# Mutating a nanobody against a Thermococcus DUF2283 protein

The target is a DUF2283 domain-containing protein from Thermococcus.

Target sequence: MKVRYDPRGDILYIEVSSGKAAETVEIDDDLLVDYDEKGNIVGIEIWRAREVLLGEMFRKIKELGLDLKTAEVEG

Starting nanobody, numbered sequentially along the chain: QLQLVESGGGLVQAGGSLRLSCTASGSPYRMGWFRQGPGKEREFVAVIFISSGRIYYVDSVKGRFTISRDNAKNTLYLQMNSLKSEDTAVYYCAASDRNIFDVDYWGKGTRVTVSS

Structure prediction before any mutation:
């Protein structure tokens, strides 16, 4: 797995595998996922990476019912 | 084989404007601009996703540069306003069906020189 980041553009790319991408899906405004012909993820491209990653982390915390005032330790 | 042909480069005074054009022989997933200044690495400037119309810029050009595309002419534009000496570079049109770090097609480049 290879990670490439351009701090001036705030662009992150995670190469999950060296396989050939057959399809790219824009999951969200700033998030793209590359898939091979079998549907396996081969890459993830994130724009505005610092903001998106922090935002997604807090969204996941809320989705699991873990917020700052009512959070339980994930068990 | 996608071909990219740039034009519009030249000499301009600081504070001035230029518009770069790039004509493509096809319709890739995304098109954009990169630049390489003297003694520097090639850097990302701007991209437009052809289908969604989504646009991104490098921080240093936000508010000064505008990327756009004329789909009927397969032509990409970069309107560069409020130019600074640090914008001096060879500007390359780029097109990719892959990630932004593995660009598939490059133009020959067009030189922009910003004098103080």

All structures and binding outcomes here are computed predictions, not measurements.

## 1. P28L+Y29L+R30A+V103I

In the starting nanobody, the first incumbent, Tyr29 rests against target Thr24, Glu26 and Leu32 and hydrogen-bonds to Glu26. Binder Arg30 forms a salt bridge with target Glu45, while Pro28 and Val103 make no lasting contact.

Summary for P28L+Y29L+R30A+V103I: a large predicted setback. The mutant cannot be placed reliably on the target. Losing the polar links to both glutamates is a plausible cause, but no single mutation can be blamed.

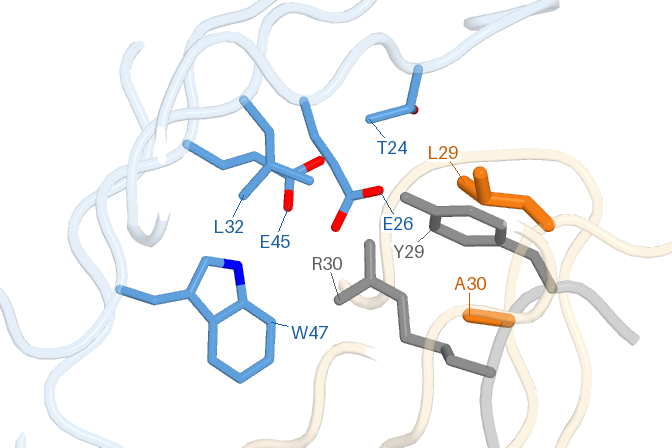
Y29L and R30A near target Thr24, Glu26, Leu32, Glu45 and Trp47, with old side chains in gray, new ones in orange and target residues in blue. Here and below, any dashes link polar atoms that lie close in one sampled model; the text follows the consensus of the predictions, so the two can differ.

## 2. Y29V+Y56F+D97I+N99T

Binder Tyr29 changes again, along with Tyr56, which lies against target Trp47 and hydrogen-bonds to Asp30 and the Asp29 backbone. Binder Asp97 grazes target Thr24, and binder Asn99 leans on target Tyr13.

Swapped into the incumbent, these changes severely impair predicted binding. No trustworthy complex emerges. The missing tyrosine hydroxyls may matter, though their effect cannot be separated from the rest.

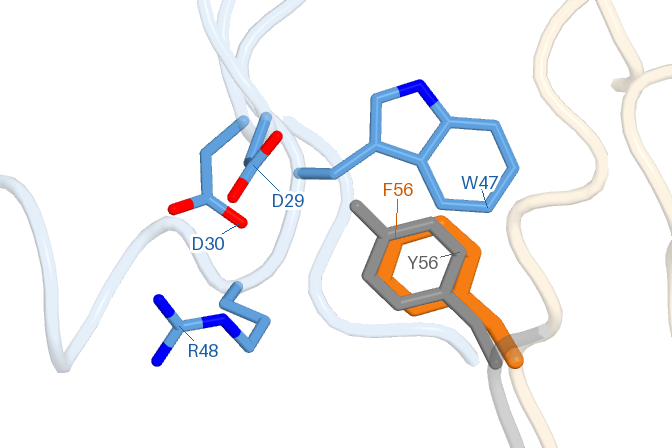
Y56F beside target Asp29, Asp30, Trp47 and Arg48.

## 3. D104E

Binder Asp104 has no persistent contact with the target. The binder is modified through D104E, and its predicted affinity rises.

Glu104 keeps the negative charge on a longer side chain and also stays clear of the target. Nearby, binder Asp102 loses its salt bridge to target Arg4. The contacts do not explain the gain. D104E is carried forward.

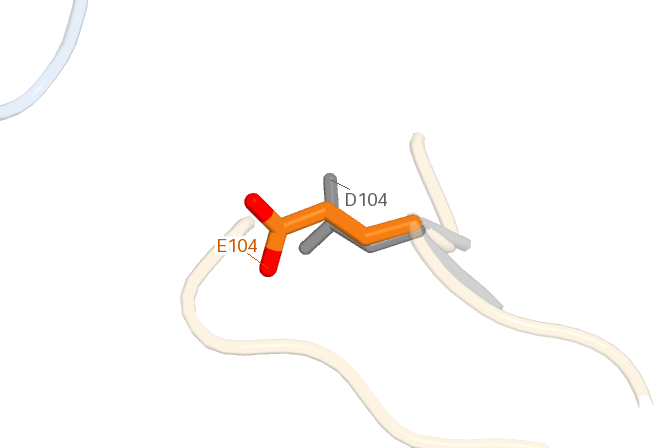
D104E, with no target residue near enough to draw.

## 4. I100F

Binder Ile100 nestles against target Ile11, Glu45 and Trp47, and its backbone hydrogen-bonds to Glu45. The I100F form is predicted to grip the target less tightly.

Phe100 only brushes Glu45. Binder Arg98 reaches target Ala21 and the Asp102 salt bridge returns, but binder Asp59 loses its backbone hydrogen bond to target Arg8. In this sequence context, the larger ring apparently fails to settle where isoleucine sits. The incumbent stays.

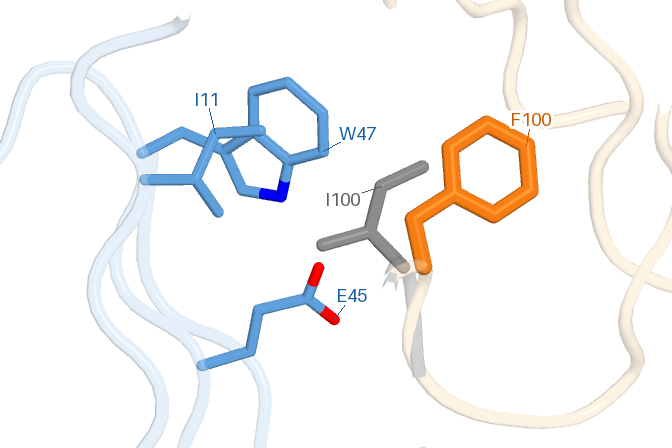
I100F with target Ile11, Glu45 and Trp47.

## 5. Y29V

This mutation alone removes the binder tyrosine that spans target Thr24, Glu26 and Leu32. Summary for Y29V: a predicted setback.

Val29 makes no lasting contact. Valine's side chain cannot hydrogen-bond to Glu26, and with the surrounding binder residues unchanged it seems too short to offer anything in return. The mutant is set aside.

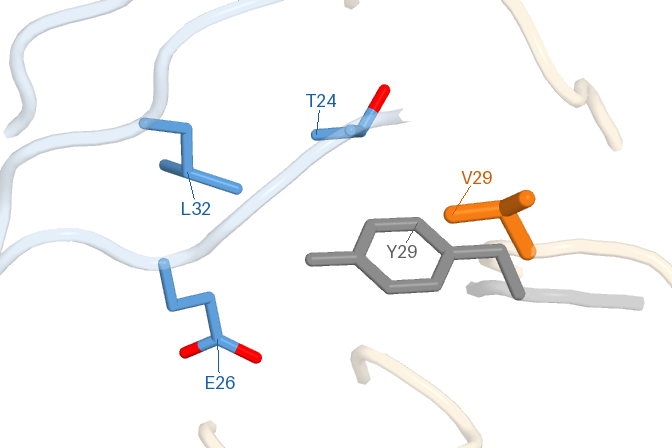
Y29V with target Thr24, Glu26 and Leu32.

## 6. Y29L+R54K+I55T+E104D

Besides Tyr29, this mutant replaces binder Arg54, which forms salt bridges with target Glu26 and Asp29 and hydrogen-bonds to the Asp29 backbone. Binder Ile55 and Glu104 have no regular target partner.

Introduced into the incumbent, the set sharply weakens modelled binding. The nanobody's position becomes uncertain. The mutations disturb both of those links to Glu26 and undo the favorable D104E, and any of this could contribute.

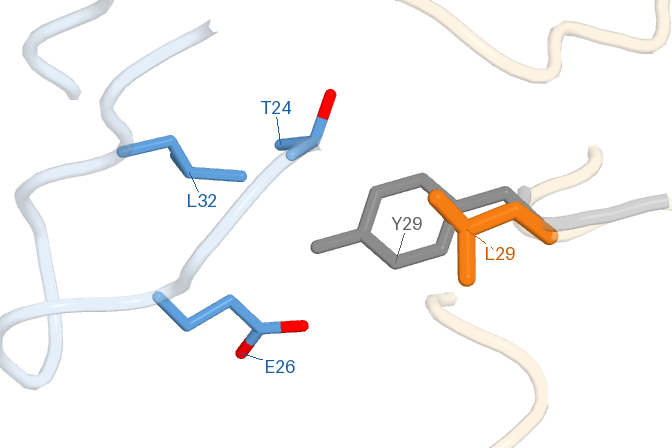
Y29L laid onto the earlier design's pose, near target Thr24, Glu26 and Leu32.

## 7. Y29K

Lysine now replaces binder Tyr29, the ring covering target Thr24, Glu26 and Leu32. With the binder modified through Y29K, its computed affinity rises.

Lys29 hydrogen-bonds to the backbone of target Thr24. Binder Phe49 gains contact with target Glu26 and binder Tyr56 with target Arg48, while binder Ile100 no longer presses on target Glu45. A flexible, positively charged donor probably suits this exposed strand backbone and its acidic surroundings. Y29K joins D104E in the incumbent.

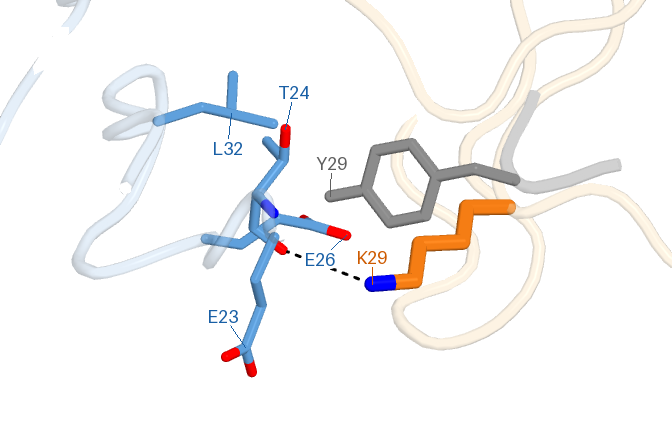
Y29K among target Glu23, Thr24, Glu26 and Leu32.

## 8. K29L

Binder Lys29, the donor to the target's Thr24 backbone, becomes leucine. The K29L form is expected to grip the target far less tightly.

No dependable binding geometry is found. Leucine offers neither lysine's charge nor its hydrogen bond, and its branched shape may fit poorly here. This isolated result suggests that Leu29 also burdens mutants 1 and 6.

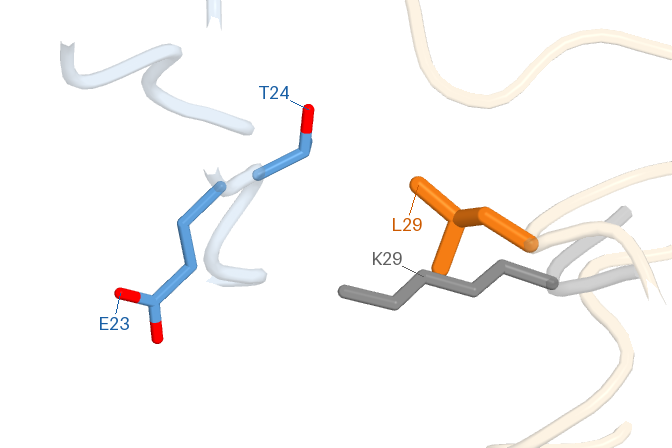
K29L next to target Glu23 and Thr24.

## 9. I100F

This mutation is now made with Lys29 present, where binder Ile100 touches target Ile11 and Trp47. Summary for I100F: a large computed setback.

Phe100 meets Trp47 but misses Ile11. As in mutant 4, binder Arg98 and Asp102 gain contacts while Asp59 loses its backbone bond to target Arg8. The ring again seems poorly seated in this background, so the incumbent keeps Ile100.

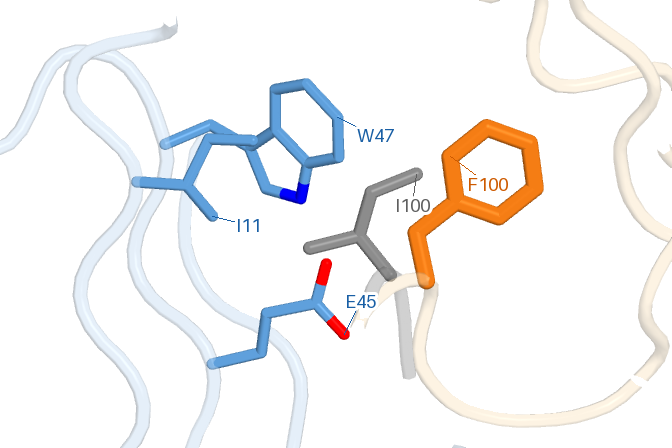
I100F alongside target Ile11, Glu45 and Trp47.

## 10. R30K

Binder Arg30 pairs with target Glu45 in a salt bridge. Swapped into the incumbent, R30K greatly impairs predicted binding.

The complex is too uncertain for new contacts to be read. Since lysine is also positive, charge alone appears insufficient. The reach of arginine and the hydrogen-bonding geometry of its flat guanidinium group are likely to matter.

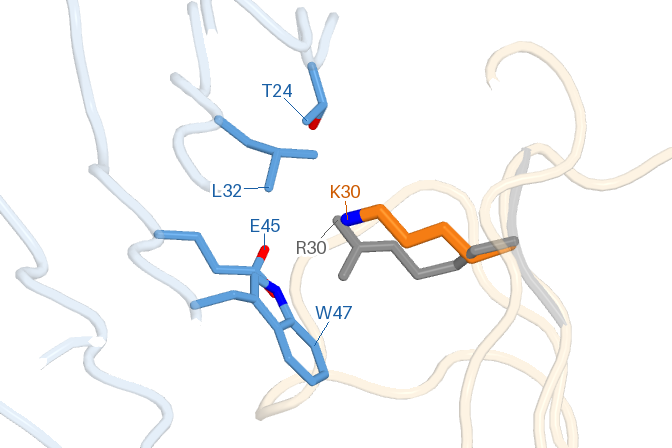
R30K laid onto the earlier design's pose, with target Thr24, Leu32, Glu45 and Trp47.

## 11. I50L

Binder Ile50 makes no sustained contact with the target. The binder is altered through I50L, and its predicted affinity holds about steady.

Leu50 likewise stays off the target, although binder Glu43 stops resting against target Arg8. Exchanging similar hydrophobic side chains outside the contact surface probably changes little. The incumbent is retained.

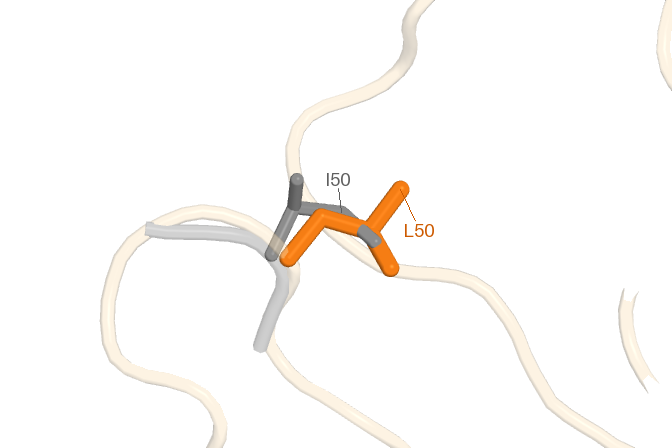
I50L, with no target residue within drawing range.

## 12. F49L

Binder Phe49 lies against target Glu26, Leu32 and Trp47. The F49L form is modelled as gripping the target much less tightly.

The mutant has no convincing docked arrangement. Leucine remains hydrophobic but lacks a broad, flat face, which may be needed to cover Leu32 and Trp47 together.

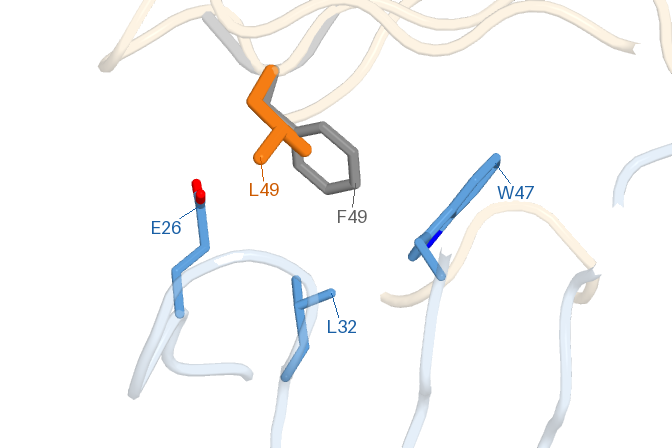
F49L superimposed on the earlier design's pose, with target Glu26, Leu32 and Trp47.

## 13. F49I

Isoleucine takes the place of the same binder ring among target Glu26, Leu32 and Trp47. Summary for F49I: a major predicted setback.

Again the nanobody cannot be positioned with confidence. Branching closer to the backbone does not rescue an aliphatic side chain, which suggests that the problem is the missing ring.

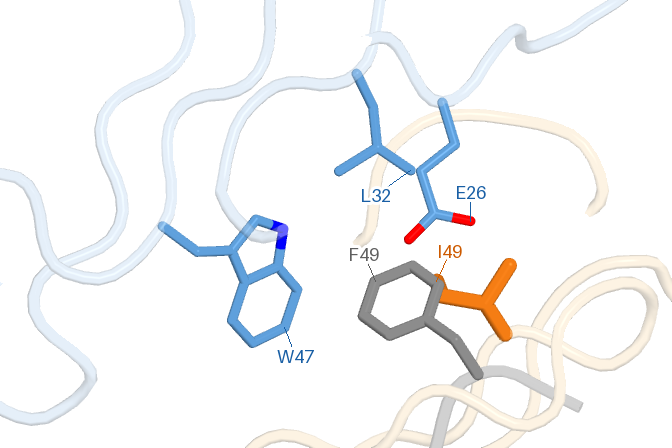
F49I facing target Glu26, Leu32 and Trp47.

## 14. F49V

Binder Phe49, in contact with the same target patch, is shortened to valine. Placed in the incumbent, F49V strongly impairs computed binding.

There is no reliable complex to inspect. Valine has even less surface than isoleucine and would presumably leave a gap over target Leu32 and Trp47.

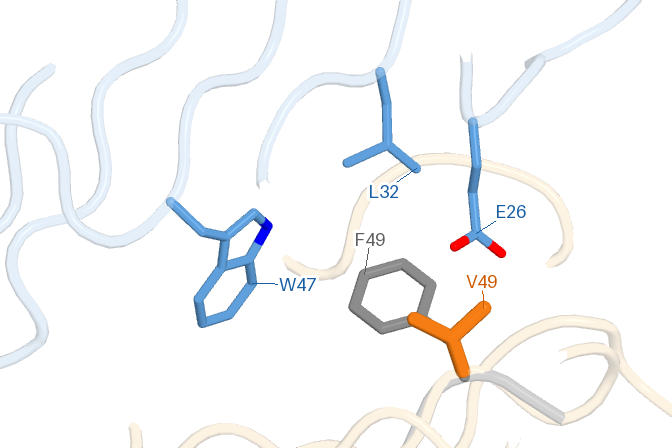
F49V laid onto the earlier design's pose, beside target Glu26, Leu32 and Trp47.

## 15. S52D

Binder Ser52 hydrogen-bonds to target Glu26. When the binder is modified through S52D, its expected affinity falls.

Asp52 puts a negative charge close to target Glu26 and Asp29. Binder Arg54 and Tyr56 gain hydrogen bonds to the Asp29 backbone, but Arg54 loses its salt bridge to that residue. Binder Phe49 and Tyr56 also lose packing with target Glu26 and Asp30, respectively. Charge repulsion is the likely cause, and Ser52 stays.

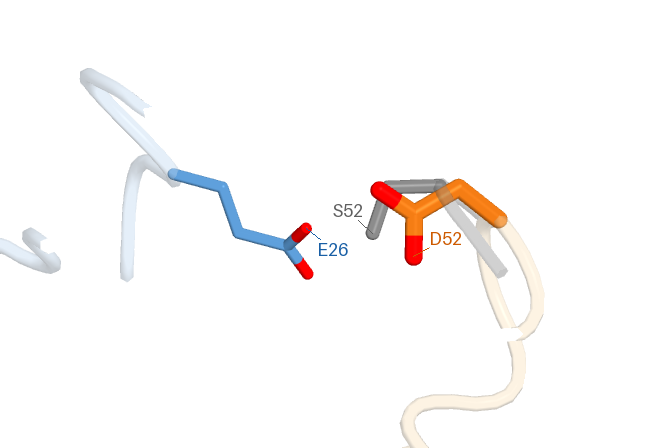
S52D next to target Glu26.

## 16. N99D

Binder Asn99 sits against target Tyr13. The N99D form is predicted to hold the target far less tightly.

No credible bound position is obtained. Aspartate is nearly the same shape as asparagine, so the added charge or the lost amide donor is the probable cause. Target Asp34 and Glu45 lie nearby and could repel a carboxylate.

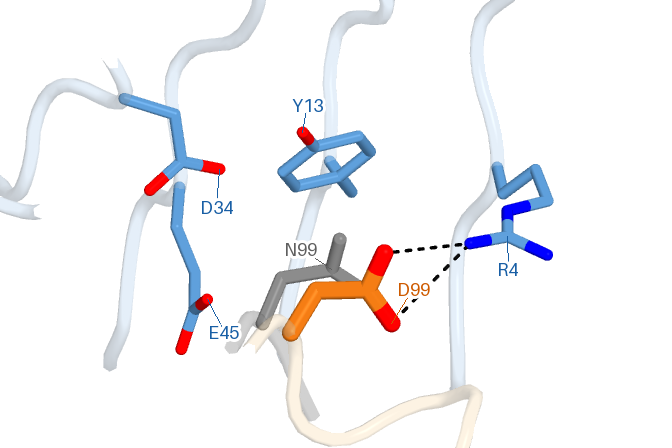
N99D among target Arg4, Tyr13, Asp34 and Glu45.

## 17. F49G

Glycine removes the whole side chain that binder Phe49 presents to target Glu26, Leu32 and Trp47. Summary for F49G: a severe modelled setback.

The binding mode is unresolved, as with the aliphatic replacements. The hydrophobic patch is probably left uncovered, and glycine may also loosen the binder's backbone.

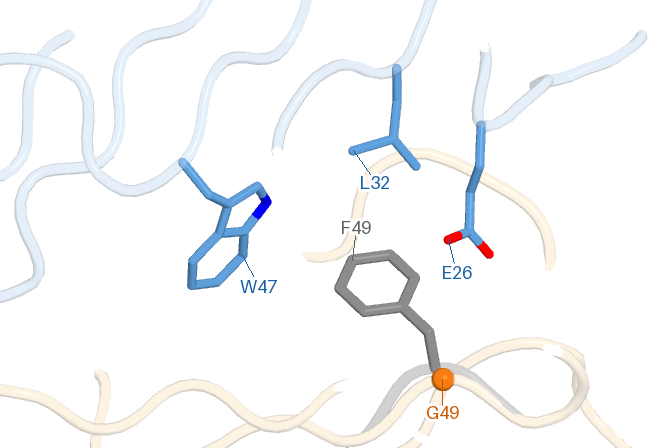
F49G overlaid on the earlier design's pose, with target Glu26, Leu32 and Trp47.

## 18. P28F+K29V+D97N+I100F

Binder Pro28 has no stable target contact. Binder Lys29 hydrogen-bonds to the backbone of target Thr24, and binder Asp97 bonds to that threonine through its own backbone. Binder Ile100 touches target Ile11 and Trp47.

Swapped into the incumbent together, these changes boost predicted binding, and all are carried forward.

Phe28 stays off the target, Val29 rests on Thr24, and Asn97 only skims it. Phe100 now lies against target Asp6, Ile11 and Trp47, with a backbone hydrogen bond to Glu45. Binder Phe44 loses contact with target Ile11, and binder Asp59 loses its backbone bond to target Arg8.

Val29 and Phe100 each lower predicted binding when introduced singly in earlier backgrounds. The accompanying mutations may reshape the loops so that both can reach the target, but the credit belongs to the combination.

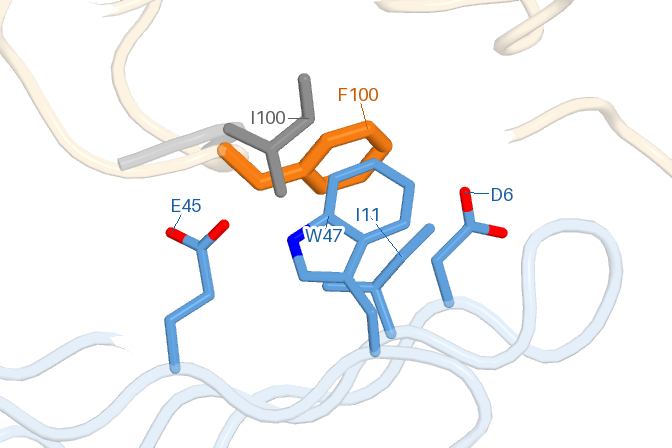
I100F with target Asp6, Ile11, Glu45 and Trp47.

## 19. F49Y

This mutation adds a hydroxyl to binder Phe49, which still touches target Glu26, Leu32 and Trp47. The binder is modified through F49Y, and its predicted affinity falls steeply.

Tyr49 contacts target Thr24, Leu32, Glu45 and Trp47 and hydrogen-bonds to the last two. Binder Val29 shifts from target Thr24 to Ala21 and Glu23, and binder Arg30 gains a hydrogen bond to Thr24. Meanwhile, binder Ser52 loses its bond to target Glu26, and binder Arg54 its salt bridge to target Asp29. Accommodating the hydroxyl seems to displace the interface at a cost the new bonds do not repay. Phe49 stays.

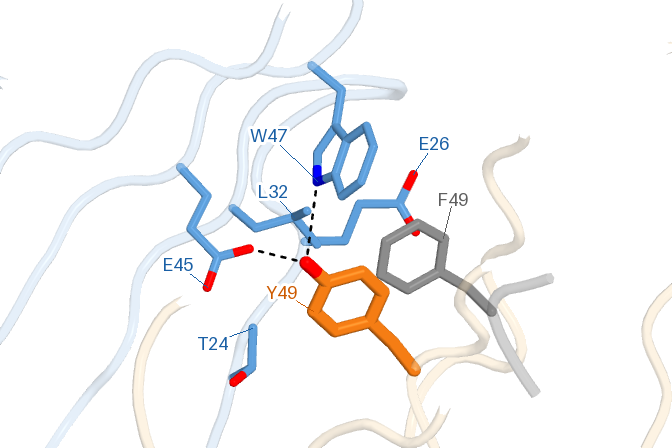
F49Y among target Thr24, Glu26, Leu32, Glu45 and Trp47.

## The final design

The best design is mutant 18, which differs from the start by P28F+Y29V+D97N+I100F+D104E. It is predicted to bind far better than the starting nanobody, with moderate confidence in the modelled interface.

Final sequence: QLQLVESGGGLVQAGGSLRLSCTASGSFVRMGWFRQGPGKEREFVAVIFISSGRIYYVDSVKGRFTISRDNAKNTLYLQMNSLKSEDTAVYYCAASNRNFFDVEYWGKGTRVTVSS

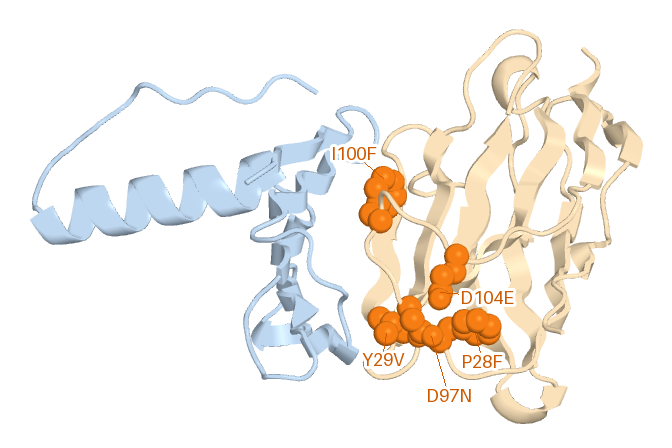
The whole final complex, with the target pale blue, the binder pale orange and the side chains that differ from the start as orange spheres.

## What this target wants from a binder

The predictions favor hydrophobic cover for target Ile11, Leu32 and Trp47, supplied by binder Phe44, Val47, Phe49, Tyr56 and Phe100. Position 49 prefers phenylalanine to every alternative tried, whether aliphatic, glycine or tyrosine. Binder Phe101 extends the interface over target Arg4, Tyr5, Asp6 and Tyr13, while binder Glu43 and Val58 engage target Arg8, though no mutant tests these positions.

Around this core, the target's acidic residues favor positive charges and neutral hydrogen-bond donors. Binder Arg30 pairs with target Glu45, Ser52 with Glu26, Arg54 with Asp29, and Tyr56 with Asp30. The predictions argue against lysine at binder position 30 and aspartate at 52 or 99, where neutral Asn99 meets target Tyr13.

Binder positions 29 and 100 depend on context. Among single mutations, lysine is favored at 29, leucine is strongly disfavored, and isoleucine is better left at 100. Val29 and Phe100 are favored only in the combination with Phe28 and Asn97. Glutamate is preferred to aspartate at 104 without any lasting target contact, so residues outside the interface also shape predicted binding.